Q: The target is an ARF/SAR superfamily protein with this sequence: MGQKISKMMNQIFGSKEMRLLMLGLDAAGKTTILYKLKLDTDVTTIPTVGFNVETVTYKNTKFNVWDVGGQDKIRPLWRHYFSGTQGLIFVIDSNDRDRIEEARSELARIIQDREMKDALLLVFANKQDVPGAMRPKEVSDALDLGRIARDHTWKVEPSCATTGEGIFEGLAWLSSNVKLPPK

The starting minibinder is: QPPRYDPEEIQRLIDEVERKKDPEDAEELREQLEAIREEAERSGGNYGALDKALAALKTLVELILNQ

Modelled complex:
């Protein structure tokens, strides 16, 4: 199992230099995805400190990871992570209909930023193992992706981070679509 | 236990952001550093739990300076 994960990660990321963001509301499953990829992090939040960006590195790929929502004071600083970013991974709890509108608002503000104009958008419609989960089309419609990401290449990948289903498929799509400068 | 990251070094780097880049960014960065310092004081100076926040802040400050 661990050897298979390492091989898939190397096939996806081993030959490319990429800067990626992994974002989403709290509890959407970002930490679980990182754990499944053997990119273990201890993302500890301190209630009075609003700056909890985690940088995770695998080979020549950097992931900058943080929760969106609820931290308005640090939003002006987020733009500095957007420059040079090739792809945004946005993680959605497919069972949380109560917060999908909040997720849309946060995603729109990020993907429409001028510094993100060339970024790919991968949306994980995560937690598909729960009955009644929003299907990928429901997620894309609720996020209004056809409008807010109109000028971006985007994909919604159904996933279950705890089993790993969908994770490598989504990441492979992202890697294969990134346009990188020559060596 | 002292942190692995030096808040005073980060403060000096933020001063460079103010001089060389953007004073509004520097003010926001200072607010974040002050929040970390205040949390450390509440915890009795235990910077171990706050090292990740300091590392992240330093990384951002350096990213800004290198743009």
């Amino acid at each position: 199992m661990g050897q298979k994960i390492s091989k898939m990660m190397n096939q996806i990321f081993g030959s490319k230099e990429m800067r990626l963001l992994m974002l989403g509301l709290d509890a959407a499953g970002k930490t679980t995805i990182l754990y499944k990829l053997k990119l273990d992090t201890d993302v500890t939040t301190i209630p009075t400190v609003g700056f909890n960006v985690e940088t995770v590195t695998y080979k020549n790929t950097k992931f900058n990871v943080w929760d969106v929502g609820g931290q308005d004071k640090i939003r002006p600083l987020w733009r500095h992570y957007f420059s040079g970013t090739q792809g945004l991974i946005f993680v959605i709890d497919s069972n949380d209909r109560d917060r999908i509108e909040e997720a849309r608002s946060e995603l729109a503000r990020i993907i429409q930023d001028r510094e993100m104009k060339d970024a790919l958008l991968l949306v994980f419609a995560n937690k598909q193992d729960v009955p009644g989960a929003m299907r990928p089309k429901e997620v894309s419609d609720a996020l209004d992706l056809g409008r807010i990401a109109r000028d971006h290449t985007w994909k919604v990948e159904p996933s279950c981070a705890t089993t790993g289903e969908g994770i490598f498929e989504g990441l492979a799509w992202l890697s294969s679509n990134v346009k990188l400068p020559p060596k | 236990q002292p942190p692995r990251y030096d808040p005073e070094e980060i403060q000096r780097l933020i001063d460079e952001v103010e001089r060389k880049k953007d004073p509004e960014d520097a003010e926001e960065l200072r607010e974040q550093l002050e929040a970390i310092r205040e949390e450390a004081e509440r915890s009795g100076g235990n910077y171990g739990a706050l090292d990740k926040a300091l590392a992240a802040l330093k990384t951002l400050v350096e990213l800004i300076l290198n743009q």

A: All structures and binding effects here are computed estimates that experiments would have to confirm.

Q: The binder's Gln32, in helix 2, rests against target Phe51 and Ile74. Would Gln32 to Phe be worth keeping?

A: No, predicted binding declines, so the starting design remains the parent, the best so far on which each step builds. The variant has no reliable pose. An aromatic ring may be too bulky here, despite the hydrophobic neighbours.

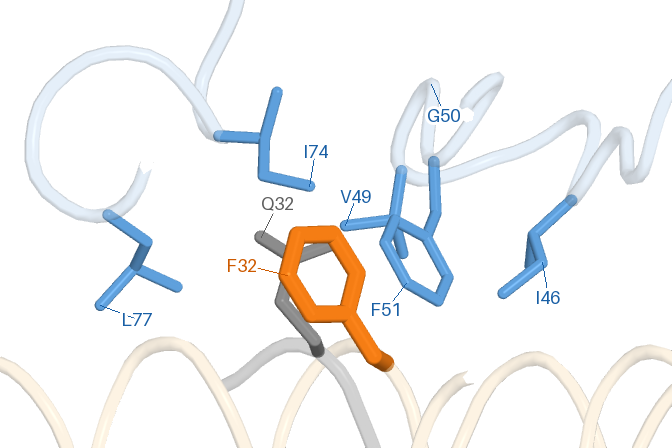
Gln32 to Phe, with the old side chain gray, the new one orange and target residues, including Phe51 and Ile74, blue. Here and below, any dashes link polar atoms that lie close in one sampled model; a bond that most other predictions lack is treated as absent in the text.

Q: Binder Leu60, in helix 3, touches target Phe51, Leu77, His80 and Tyr81. True or false: Leu60 to Met binds about as well as the parent?

A: False; it is predicted to bind worse, and its placement is uncertain. Branched leucine probably fills this largely aromatic patch better than flexible methionine.

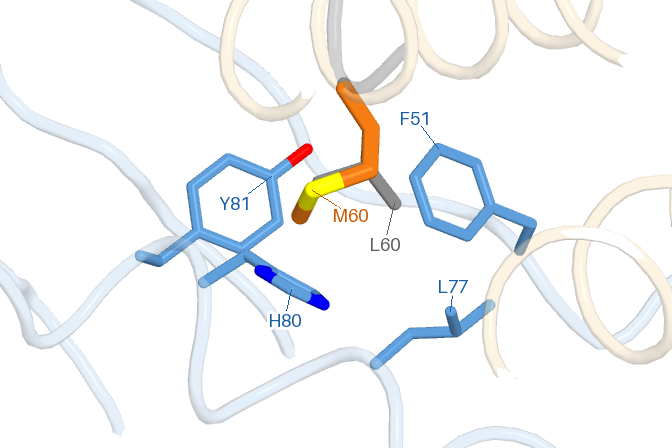
Leu60 to Met, overlaid on the parent's pose, with target Phe51, Leu77, His80 and Tyr81.

Q: Binder Asp25, in helix 2, forms a salt bridge with target Arg79 and a hydrogen bond to target His80. Does Asp25 to Glu compromise recognition?

A: Yes, predicted binding is far worse, with no dependable pose. The charge is unchanged, which suggests that reach matters: an extra methylene could carry the carboxylate past both partners.

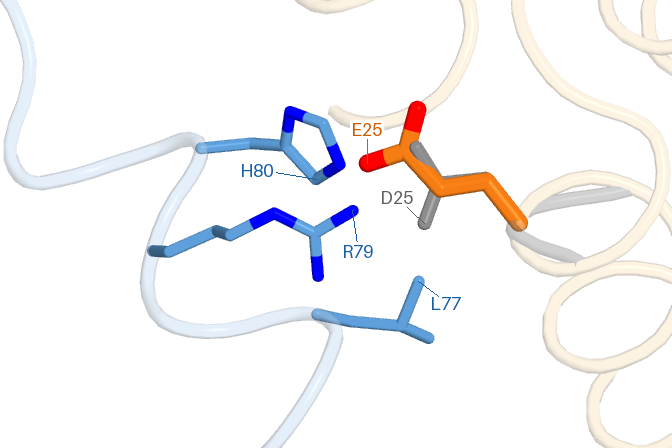
Asp25 to Glu, overlaid on the parent's pose, with target Arg79 and His80.

Q: In binder helix 3, Ala53 grazes target Val49 and Phe51, and Ile64 lies against target His80. If I introduce Ala53 to Met and Ile64 to Arg, does binding go down?

A: Yes, it is predicted to drop sharply, and the binder's position is unresolved. Methionine might crowd the interface, or arginine might pack poorly against the histidine; this step cannot separate the two.

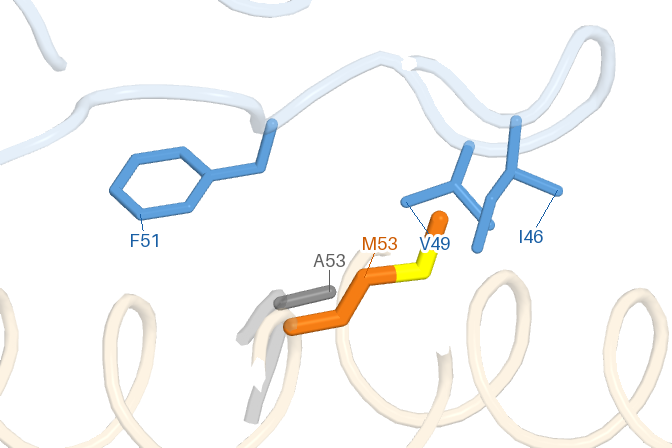
Ala53 to Met, overlaid on the parent's pose, with target Val49 and Phe51.

Q: On the same helix, Leu50 contacts target Ile46, and Leu57 contacts target Phe51. Do Leu50 to Tyr and Leu57 to Trp together favour binding or disfavour it?

A: They disfavour it in the prediction, which offers no trustworthy pose. Large rings may not fit where the leucines sit, though either mutation could be responsible.

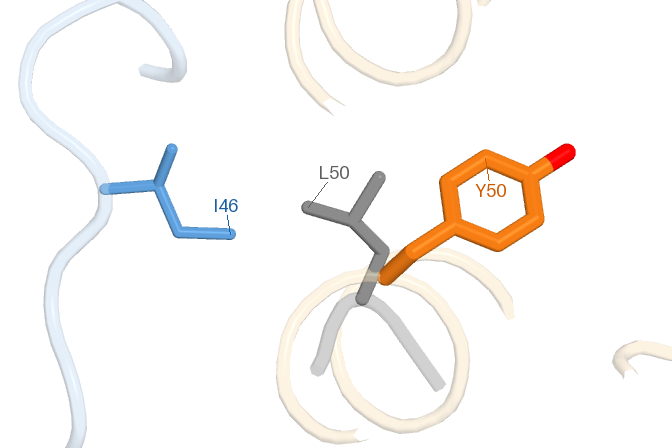
Leu50 to Tyr, overlaid on the parent's pose, with target Ile46.

Q: Binder Asp25 pairs with target Arg79 and His80, while binder Ala53 skims target Val49 and Phe51. Would Asp25 to Gln plus Ala53 to Val be worth adopting?

A: No, computed binding declines steeply, and the new contacts are uncertain. Neutral glutamine cannot form the salt bridge, a plausible cause, but valine's extra bulk may contribute.

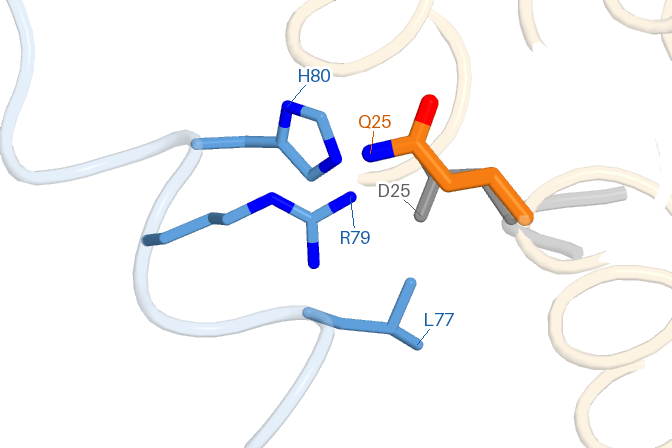
Asp25 to Gln, overlaid on the parent's pose, with target Arg79 and His80.

Q: Binder Ala49, in helix 3, just brushes target Ile46. Claim: the Ala49 to Met variant and the parent bind about equally. True or false?

A: True, as predicted, so the parent stays. Methionine does settle against target Ile46, but that contact apparently adds little.

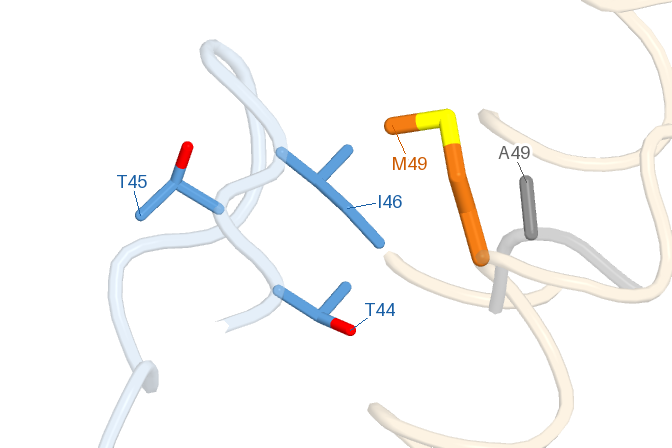
Ala49 to Met, with target Thr44, Thr45 and Ile46.

Q: Binder Ile64 leans on target His80. Does Ile64 to Asn, on its own, compromise recognition?

A: Yes, modelled binding is much weaker, and no clear pose emerges. The likely inference is that the histidine ring needs a nonpolar surface here, which would also fit the result for the pair containing arginine.

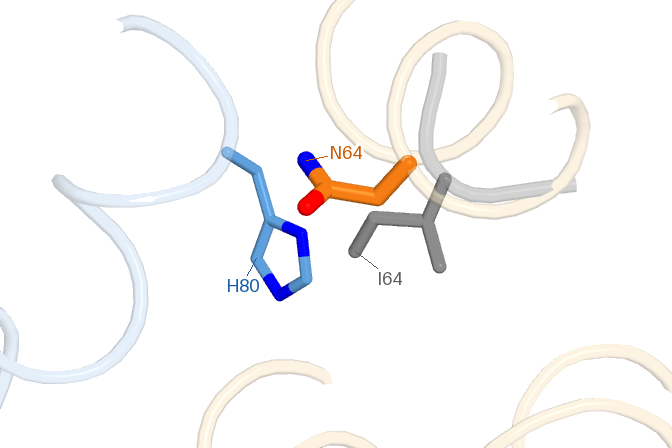
Ile64 to Asn, overlaid on the parent's pose, with target His80.

Q: Binder Ala56, in helix 3, sits against target Phe51. So if I introduce Ala56 to Asn, does binding go down?

A: No, predicted binding goes up, and this becomes the parent. Asn56 hydrogen-bonds to the backbone of target Val53. Its short amide seems suited to the exposed backbone beside the hydrophobic patch, which alanine's methyl cannot bond with.

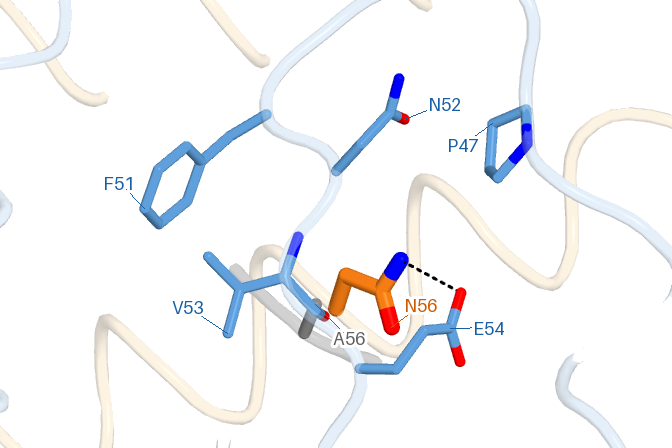
Ala56 to Asn, with target Phe51, Asn52 and Val53.

Q: Binder Ala35, in helix 2, hardly reaches target Val49. Does Ala35 to Glu favour binding or disfavour it?

A: It favours predicted binding and joins Asn56 in the parent. Glu35 forms a salt bridge with target Lys73, probably the main benefit. Elsewhere, binder Ala53 meets target Val49, and binder Asn56 contacts target Phe51 and bonds to its backbone, while binder Gln32 loses its own bond to that backbone.

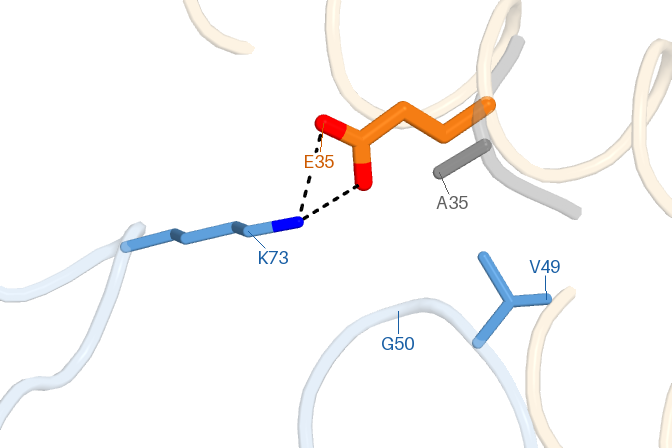
Ala35 to Glu, with target Val49, Gly50 and Lys73.

Q: With binder Glu35 now paired to target Lys73, would Glu35 to Leu be worth keeping?

A: No, binding is expected to decline. Leucine only grazes target Val49 and Gly50. Binder Glu31 takes up a salt bridge with target Lys73, but binder Lys52, Ala53 and Asn56 lose contacts with the target loop spanning Pro47 to Phe51. A bridge from position 35 may therefore help seat helix 3 too.

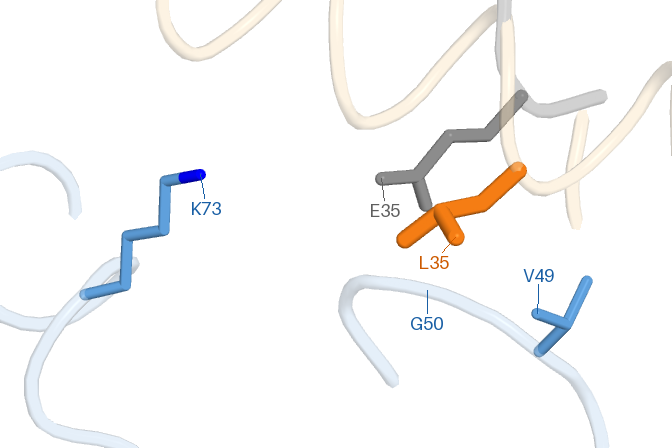
Glu35 to Leu, with target Val49, Gly50 and Lys73.

Q: Binder Ala53 now nestles against target Val49. True or false: Ala53 to Tyr binds about as well as the parent?

A: False; its computed binding is worse. Tyrosine touches target Ile46, Phe51 and Asn52 and hydrogen-bonds to the backbone of target Ile46 and Pro47. However, binder Lys52 leaves target Pro47, and binder Asn56 loses its bond to target Phe51. The ring seems to make its contacts at its neighbours' expense.

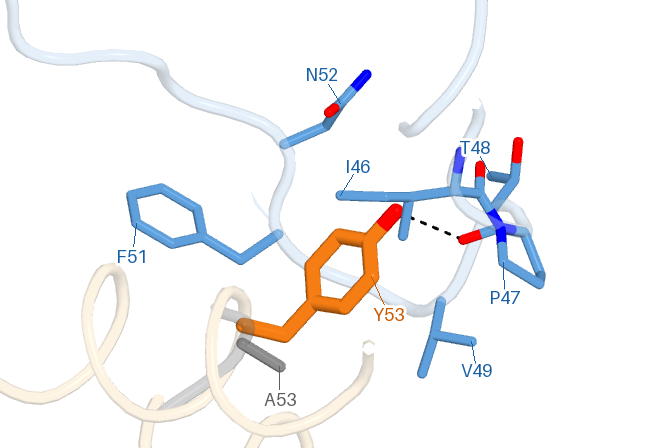
Ala53 to Tyr, with target Ile46, Pro47, Val49, Phe51 and Asn52.

Q: Binder Gly48, in helix 3, has no consistent contact with the target. Does Gly48 to Lys compromise recognition?

A: No, predicted recognition is essentially unaffected, and the parent keeps glycine. Lysine finds no lasting partner either, presumably because this position lies outside the interface.

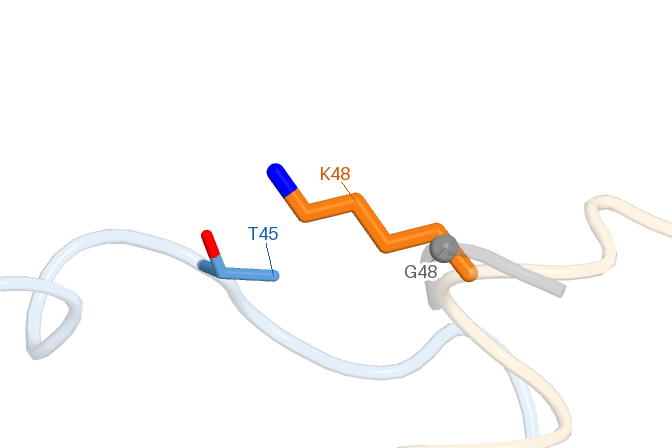
Gly48 to Lys, with target Thr45.

Q: Binder Glu39, in helix 2, lies against target Val49. If I introduce Glu39 to Thr, does binding go down?

A: Yes, it drops in the prediction. Threonine still touches target Val49, while binder Lys52 loses contact with target Pro47. The local contacts don't explain the decline.

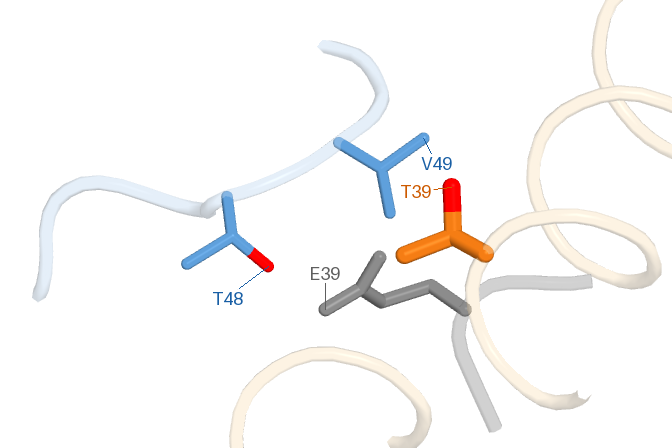
Glu39 to Thr, with target Thr48 and Val49.

Q: Binder Thr59, in helix 3, makes only glancing contact with target Thr55. Does Thr59 to Gln favour binding or disfavour it?

A: It favours modelled binding, so the parent now carries Glu35, Asn56 and Gln59. Glutamine hydrogen-bonds to Thr55 on a target strand, its longer side chain probably spanning a gap that threonine cannot.

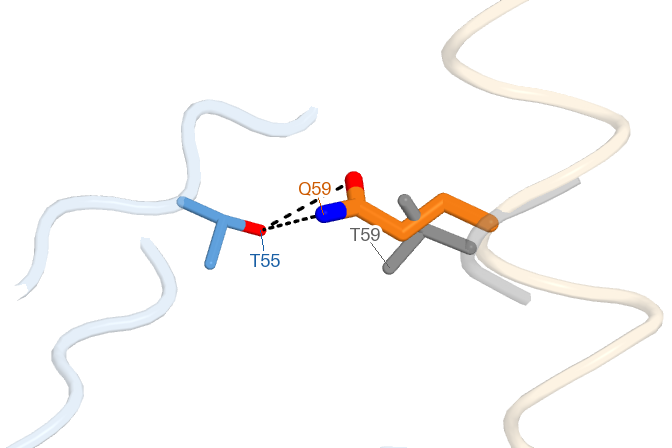
Thr59 to Gln, with target Thr55.

Q: In this parent, binder Leu60 sits among target Phe51, Leu77 and Tyr81. Would Leu60 to Ser be worth adopting?

A: No, predicted binding declines. Serine keeps contact with target Phe51 and hydrogen-bonds to target Tyr81, but misses target Leu77, and binder Asn56 loses its hold on target Phe51. Taken with methionine, this suggests that both leucine's shape and its hydrophobic bulk matter.

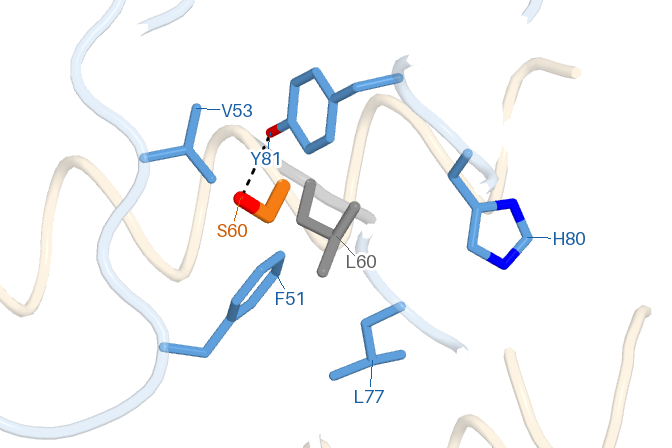
Leu60 to Ser, with target Phe51, Leu77 and Tyr81.

Q: In binder helix 2, Glu28 touches target Leu77, and Glu39 touches target Val49. Claim: Glu28 to Ile with Glu39 to His leaves binding about equal. True or false?

A: False; the variant is predicted to bind better, and both mutations are kept. Ile28 rests on target Pro76 as well as Leu77, while His39 maintains the contact with target Val49. Isoleucine plausibly suits that nonpolar surface better than a charged residue, but neither mutation is assessed alone.

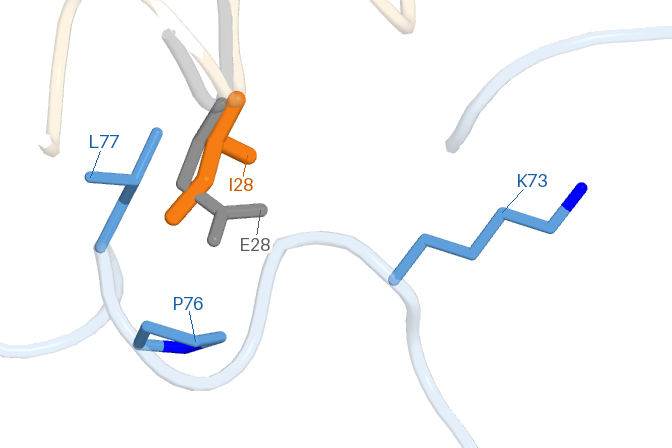
Glu28 to Ile, with target Lys73, Pro76 and Leu77.

Q: Which design is best overall?

A: The one combining Glu28 to Ile, Ala35 to Glu, Glu39 to His, Ala56 to Asn and Thr59 to Gln. It is predicted to bind far better than the start, with a confidently modelled interface. Its sequence is: QPPRYDPEEIQRLIDEVERKKDPEDAEILREQLEEIREHAERSGGNYGALDKALANLKQLVELILNQ

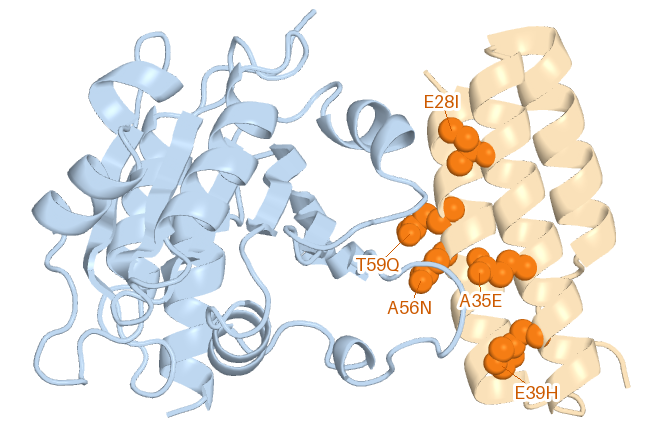
The final complex, with the target pale blue, the binder pale orange and side chains that differ from the start as orange spheres.

Q: What does this target want from a binder?

A: The predictions favour a closely fitted hydrophobic centre. Binder Leu60 sits among target Phe51, Leu77 and Tyr81, supported by binder Leu29, Leu57 and Leu63, while binder Ile64 covers target His80. Binder Ile28 and His39, favoured as a pair, rest on target Pro76 and Leu77 and on target Val49, respectively.

Around that centre, they favour polar side chains of suitable reach: binder Asp25 for target Arg79 and His80, binder Glu35 for target Lys73, binder Asn56 for the target backbone at Phe51, and binder Gln59 for target Thr55.

On the binder, they argue against lengthening Asp25, making positions 60 or 64 polar, and placing methionine at 60, leucine at 35 or threonine at 39. Gln32 and the small Ala53 are preferred over the aromatic rings tried there. Extra contacts appear to help only when they preserve the fit of their neighbours.